Target, RNA polymerase subunit sigma-24 from Lewinellaceae (possibly a single domain of it): MAATSSPENLPPPPSLSDAALAQEINAGNERLLGELYNRYAGKIYYKCLGMMKDAGVAQDMAHDVFIKVSLNLHRYQGTADLSFWIYAITYNHCIAQLKKDKRLRFGPIDENADREDEGDIELEAKVISDLRLTQLKRVLQQLRPDEAILLTMRYQDGMSVKQIAAILKLGESAVKMRLKRGRSHLAKLMNDLDDE

Starting design, an 81-residue minibinder: NEKEKVEKAIDEVFDKIVIFLRAAKKIYKKYIKKNDDDDDDDDDDDDDDFKEAYKLLYKILRGLFSVLFALYALLAKLEKQ

Computed backbone of the complex, before any changes:
């Protein structure tokens, strides 16, 4: 009897994992879209707001994203976290709009750049993990949009280089190089805040 | 109370979303399957009413989600009181 939960002891446990929730919706229990909305609507909206920088546009983008999620949920394979799948749709939609508005361009990549080792990724993940949330929001606002999006995908959302490459339609080498440059710029901005 | 009225309105909006989403899914599967298969098979889609119906359903869904966002924002304010 899923209708009886014991609210006095615990916050209602999520009675279904994200994967099980998606399965139930796909099996025809579309009323459970309300639970999916409860879990993700705010997260989608604030990602759209961070990218679009306008509350009205962000609402419109978030509505579009949830419609896209609902229409395409049957294509979710369950192999990766549902959150990554939903965020991919979110980033794809907002990035397409930013490019249409000429507010986003991924800077050129130097094909001759040295092969960089992956050790920098671990060190810079440590830097990101040490940041206070308030400082991070402030610094991300000072970054170029392409840098901020990449760093957010990698370090806030935990996406792999492969996932980022697929979403942005870039090569994995290009993603690694852009992340390295973004991390260096982030580190410089963080040093400037600490001096003051 | 106002919180219960807002929660009831949210449920009613979701009931409508499910109805219109189901209709849109039928058209979307037919429309998207065709477009996903190839890019050069456009001439057998000569029913502009099919595309216009999907656009209307999409606009309705977008409006319903806009109402839903407003209701959740109101609910959040009531819960802070």
């Amino acid at each position: 009897m899923a209708a009886t939960s014991s609210p006095e002891n615990l916050p209602p446990p999520p009675s279904l994992s994200d994967a099980a929730l998606a399965q139930e919706i796909n099996a025809g229990n579309e009323r459970l879209l309300g639970e999916l909305y409860n879990r993700y609507a705010g997260k989608i909206y604030y990602k759209c707001l961070g990218m679009m920088k306008d509350a009205g546009v962000a609402q419109d983008m978030a509505h579009d994203v949830f419609i896209k999620v609902s229409l395409n949920l049957h294509r979710y394979q369950g192999t990766a976290d549902l959150s990554f799948w939903i965020y991919a749709i979110t980033y794809n939609h907002c990035i397409a709009q930013l490019k249409k508005d000429k507010r986003l361009r991924f800077g050129p990549i130097d094909e001759n750049a040295d092969r960089e080792d992956e050790g920098d990724i671990e060190l810079e993940a440590k830097v990101i993990s040490d940041l206070r949330l308030t400082q991070l929001k402030r610094v991300l606002q000072q970054l170029r949009p392409d840098e901020a999006i990449l760093l957010t995908m990698r370090y806030q959302d935990g996406m792999s280089v492969k996932q980022i490459a697929a979403i942005l339609k870039l090569g994995e080498s290009a993603v690694k190089m852009r992340l390295k440059r973004g991390r260096s710029h982030l580190a410089k901005l963080m040093n400037d805040l600490d001096d003051e | 109370n106002e919180k219960e009225k807002v929660e009831k309105a949210i449920d009613e909006v979701f009931d409508k979303i499910v109805i219109f989403l189901r209709a849109a899914k039928k058209i979307y599967k037919k429309y998207i399957k065709k477009n996903d298969d190839d890019d050069d098979d456009d001439d057998d889609d000569d029913d502009d009413d099919f595309k216009e119906a999907y656009k209307l359903l999409y606009k309705i869904l977008r409006g319903l989600f806009s109402v839903l966002f407003a209701l959740y924002a109101l609910l959040a304010k009531l819960e802070k009181q």

The site was a mostly helical surface, met by two binder helices. From helix 1, F14 lay against target L33, G34 and Y37, L21 touched target S70 and L71, and R22 and K25 formed salt bridges with target E30. From helix 2, Y58 and R62 engaged target D64, while L61, F65, L68, F69 and Y72 covered a patch that included target Y37, Y45, H63, F66 and I67.

Nothing was assayed, and all structures and binding effects here are computed predictions. Each candidate added one mutation to the working design, meaning the best design up to that point.

In the L21Y candidate, predicted recognition of the target was essentially intact. Tyrosine kept the leucine's contacts with target S70 and L71, reached target E30 and L33, and hydrogen-bonded to the S70 backbone. Other helix 1 residues gained contacts too, though binder K25 left target L71. The wider footprint brought no evident benefit, and L21 stayed.

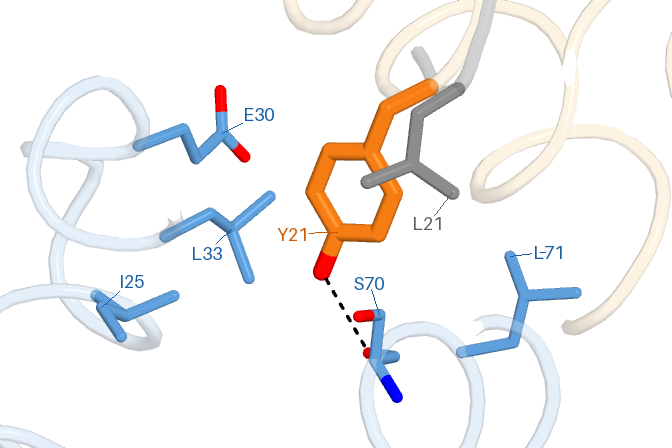
L21Y near target E30, L33, S70 and L71, with the old side chain in gray, the new one in orange and target residues in blue. The close-ups each come from a single predicted structure, whose polar contacts are dashed; the text goes by what most predictions agree on, which may be fewer bonds.

Scoring of F69W placed its predicted binding above that of the working design. Tryptophan retained the contacts with target Y45, Q59 and H63 and added target A41, so the larger ring probably filled this part of the site more completely. F69W was carried forward.

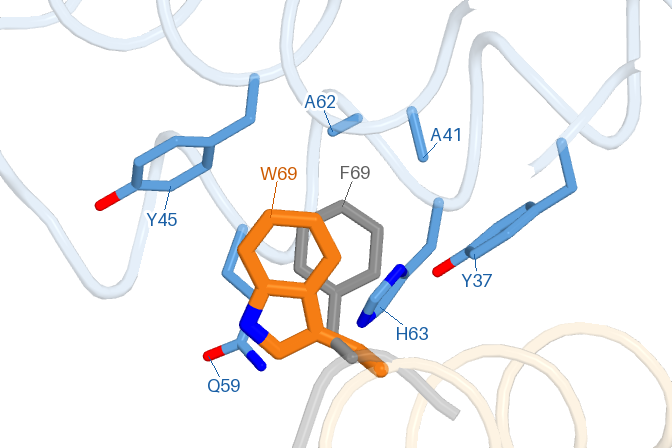
F69W among target A41, Y45, Q59 and H63.

Y58V was flagged for a possible loss of predicted affinity. The tyrosine had hydrogen-bonded to target D64 and rested on target I67, whereas valine only grazed I67. Two salt bridges also disappeared, from binder K25 to target E30 and from binder R62 to target D60, so the cost may not have been purely local. The mutation was dropped.

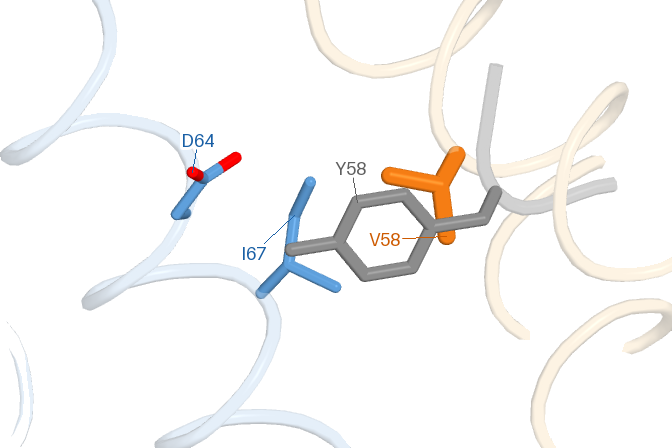
Y58V beside target D64 and I67.

F14R amounted to a downgrade in modelled binding. Of the phenylalanine's three target partners, L33, G34 and Y37, arginine kept only G34. A charged group was probably a poor match for this largely nonpolar patch, and F14 was retained.

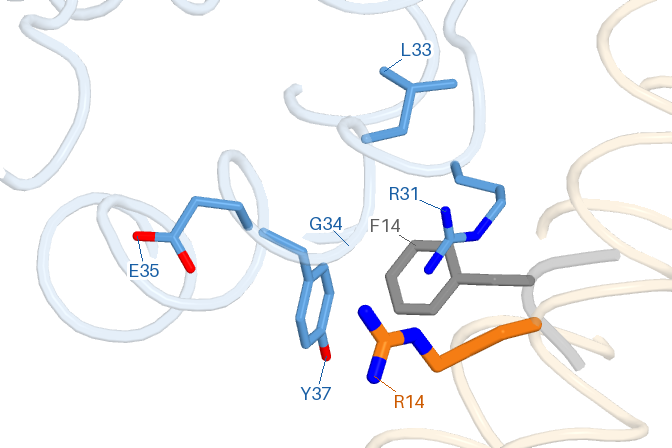
F14R with target R31, L33, G34, E35 and Y37.

The L21V candidate was compared with the working design, and its predicted binding was judged about equivalent. Valine stayed on target S70 and traded target L71 for L33. Meanwhile binder Y54 settled against L71 and binder F14 left L33, which suggested that the packing had simply been redistributed. The working design did not change.

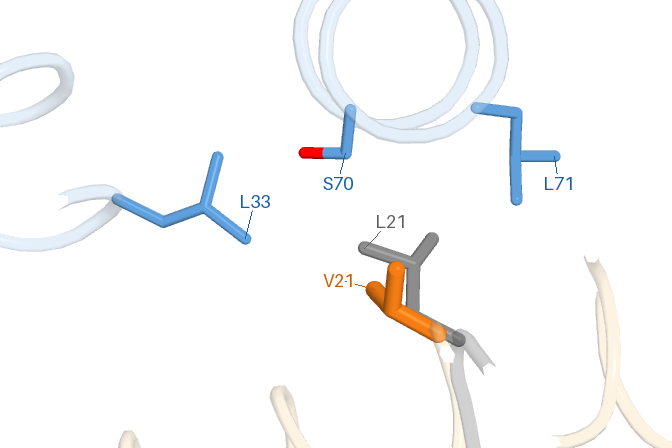
L21V next to target L33, S70 and L71.

In the F14Y candidate, recognition of the target was predicted to be about the same. Tyrosine, like arginine, kept target G34 and lost target L33 and Y37. The arginine penalty therefore seemed more likely to come from its chemistry than from those missing contacts alone. F14Y was not adopted.

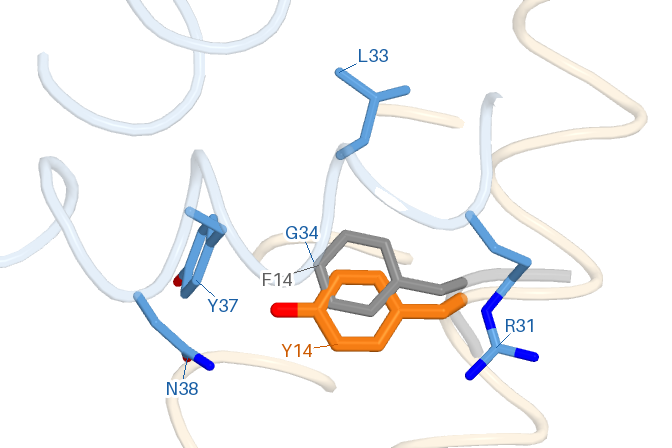
F14Y near target L33, G34, Y37 and N38.

Scoring put R22Y below the working design for predicted binding. Arginine had lain against target E30 and paired with its carboxylate, while the neutral tyrosine hardly reached it. Losing the charge pair was the likely cause, despite a new contact between binder W69 and target G42. R22 stayed.

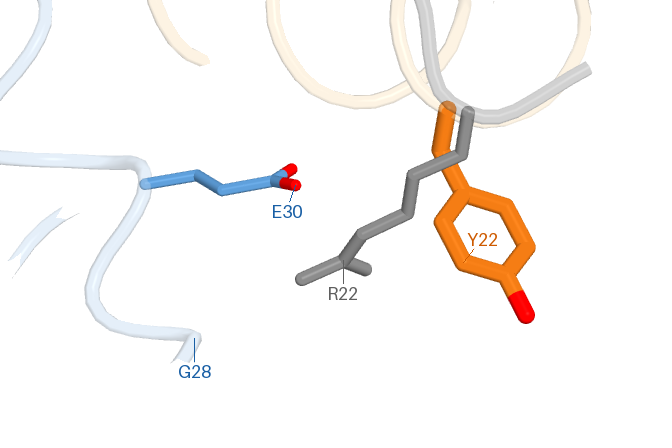
R22Y beside target G28 and E30.

R62S drew a flag for a possible large loss of predicted affinity. In the working design, this helix 2 arginine formed salt bridges with both target D60 and D64. Serine is too short and lacks the charge to do the same, a plausible explanation, although the candidate could not be placed reliably on the target and its contacts were unknown. It was rejected.

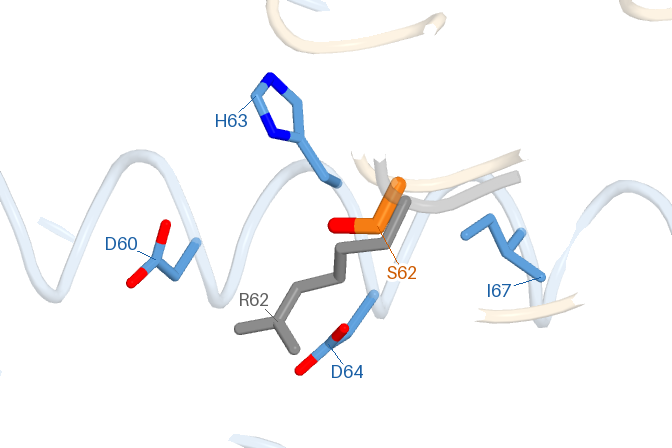
R62S with target D60, H63, D64 and I67.

F65S came out as a roughly neutral mutation for modelled binding. The phenylalanine had sat among target Y37, H63, F66 and I67. Serine touched only H63 but hydrogen-bonded to it, and binder R62 and S66 also gained contact with that histidine. These additions may have offset the missing ring. The working design kept F65.

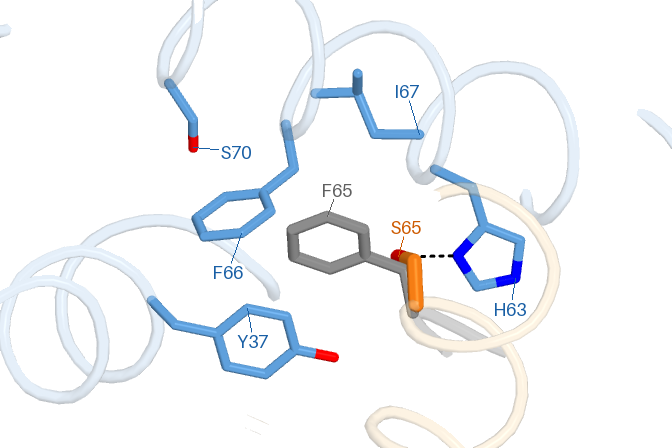
F65S among target Y37, H63, F66 and I67.

When F14L was weighed against the working design, its expected binding was judged comparable. Leucine contacted only target G34, giving up L33 and Y37, and binder W69 lost target H63. As with tyrosine, an uncharged side chain seemed acceptable here even with less packing. The mutation was not kept.

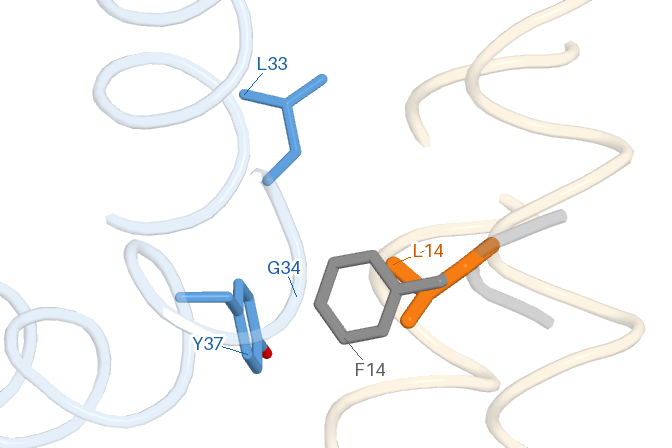
F14L facing target L33, G34 and Y37.

In the F65Y candidate, predicted recognition of the target was far poorer. The ring still met target Y37, H63, F66 and I67, and the residue's backbone gained a hydrogen bond to H63. Elsewhere, packing was lost between binder R62 and target D64 and between binder W69 and target H63. Since the small, polar serine had been tolerated, the trouble may have been a hydroxyl at the far end of the ring, crowded or buried without a partner. F65Y was discarded.

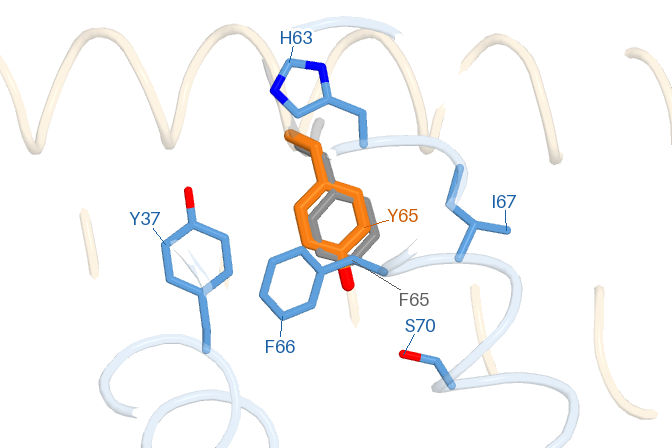
F65Y surrounded by target Y37, H63, F66, I67 and S70.

Scoring of L68F left it far below the working design in computed binding. Both side chains leaned on target Y37, but with phenylalanine present, binder F14 and Y72 lost their own contacts with it. The bulkier ring may have displaced these neighbours. New interactions, including a salt bridge from binder D15 to target R31, did not rescue the candidate, and L68 stayed.

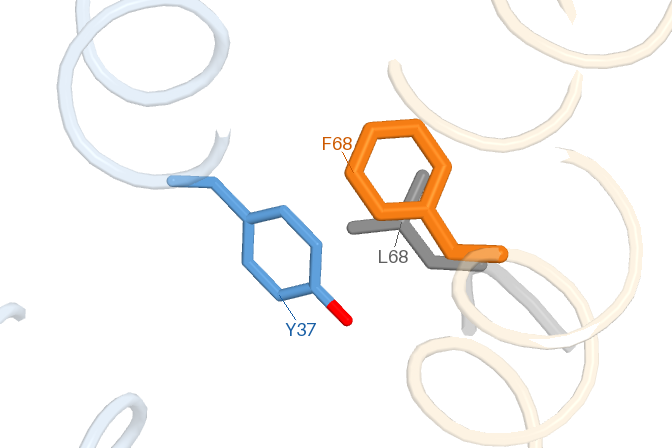
L68F against target Y37.

Y58L was flagged as possibly making no difference to predicted affinity. Leucine gave up the hydrogen bond to target D64 and only brushed target I67 and L71, while binder R62 lost its salt bridge to target D60. Valine had lost both bonds as well, so its penalty may have owed more to its lower helix propensity or to the lost binder K25 salt bridge. Y58 was retained.

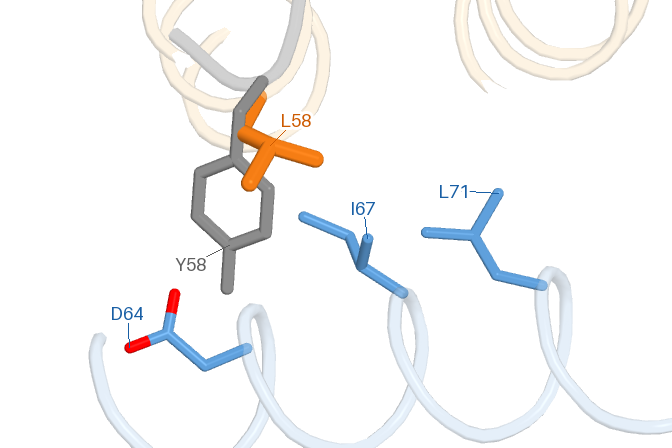
Y58L near target D64, I67 and L71.

A24G was a downgrade for predicted binding. Alanine and glycine alike made only marginal contact with target L71, and the scattered gains and losses elsewhere offered no clear explanation. Glycine's flexibility may have destabilized helix 1. The mutation was dropped.

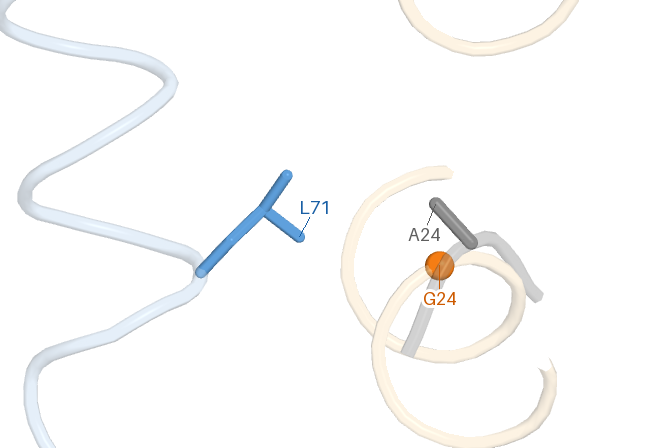
A24G beside target L71.

The Y58H candidate was set against the working design, and its modelled binding was judged much the same. Histidine preserved both the hydrogen bond to target D64 and the contact with target I67, apparently standing in for tyrosine while several other contacts shifted. It was not carried forward.

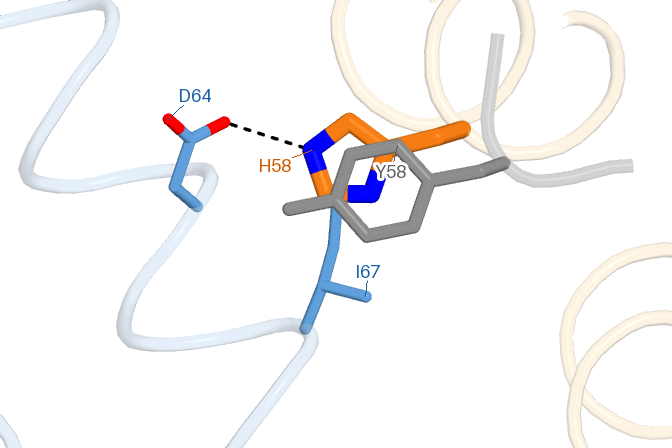
Y58H next to target D64 and I67.

In the Y54M candidate, recognition of the target was computed to be poorer. Neither side chain did more than skim target L71. Binder Y58 lost its hydrogen bond to target D64 and binder R62 its packing there, but Y58L had tolerated both losses, so the contacts did not explain the result. Y54 stayed.

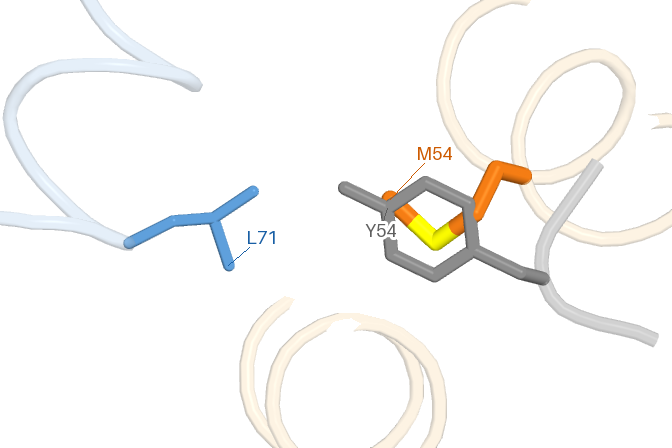
Y54M near target L71.

Scoring of F14W placed it above the working design in predicted binding. Tryptophan held on to target L33, G34 and Y37, as none of the other replacements had, and extended to target F66. Its broad ring probably covered the nonpolar patch more fully. F14W was adopted.

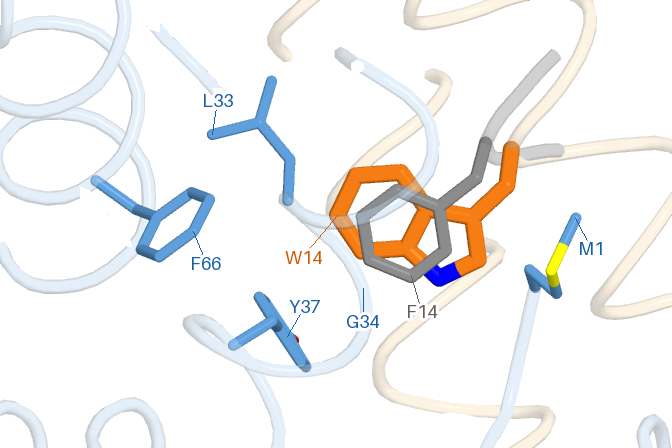
F14W with target L33, G34, Y37 and F66.

The best design overall was F14W/F69W, which had a confidently modelled interface and was predicted to bind far better than the start: NEKEKVEKAIDEVWDKIVIFLRAAKKIYKKYIKKNDDDDDDDDDDDDDDFKEAYKLLYKILRGLFSVLWALYALLAKLEKQ

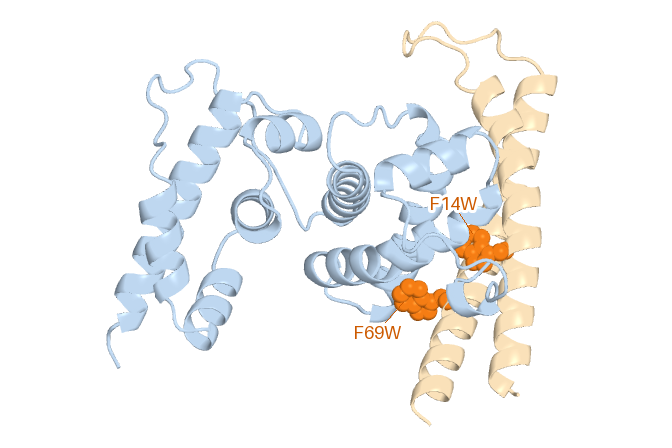
The final complex, with the target in pale blue, the binder in pale orange and the F14W/F69W side chains as orange spheres.

The predictions favored a binder with tryptophan at position 14, over target L33, G34, Y37 and F66, and at position 69, against target A41, Y45, Q59 and H63. They also favored keeping arginine opposite the target's acidic residues, at position 22 for E30 and especially at position 62 for D60 and D64. Extra bulk was not welcome everywhere: binder positions 65 and 68 were suited by phenylalanine (or serine) and leucine respectively, while F65Y and L68F were strongly disfavored. There was more freedom at binder position 21, which accepted leucine, valine or tyrosine, and at 58, which accepted tyrosine, histidine or leucine. The predictions further argued against arginine at binder position 14, glycine at 24, methionine at 54 and valine at 58.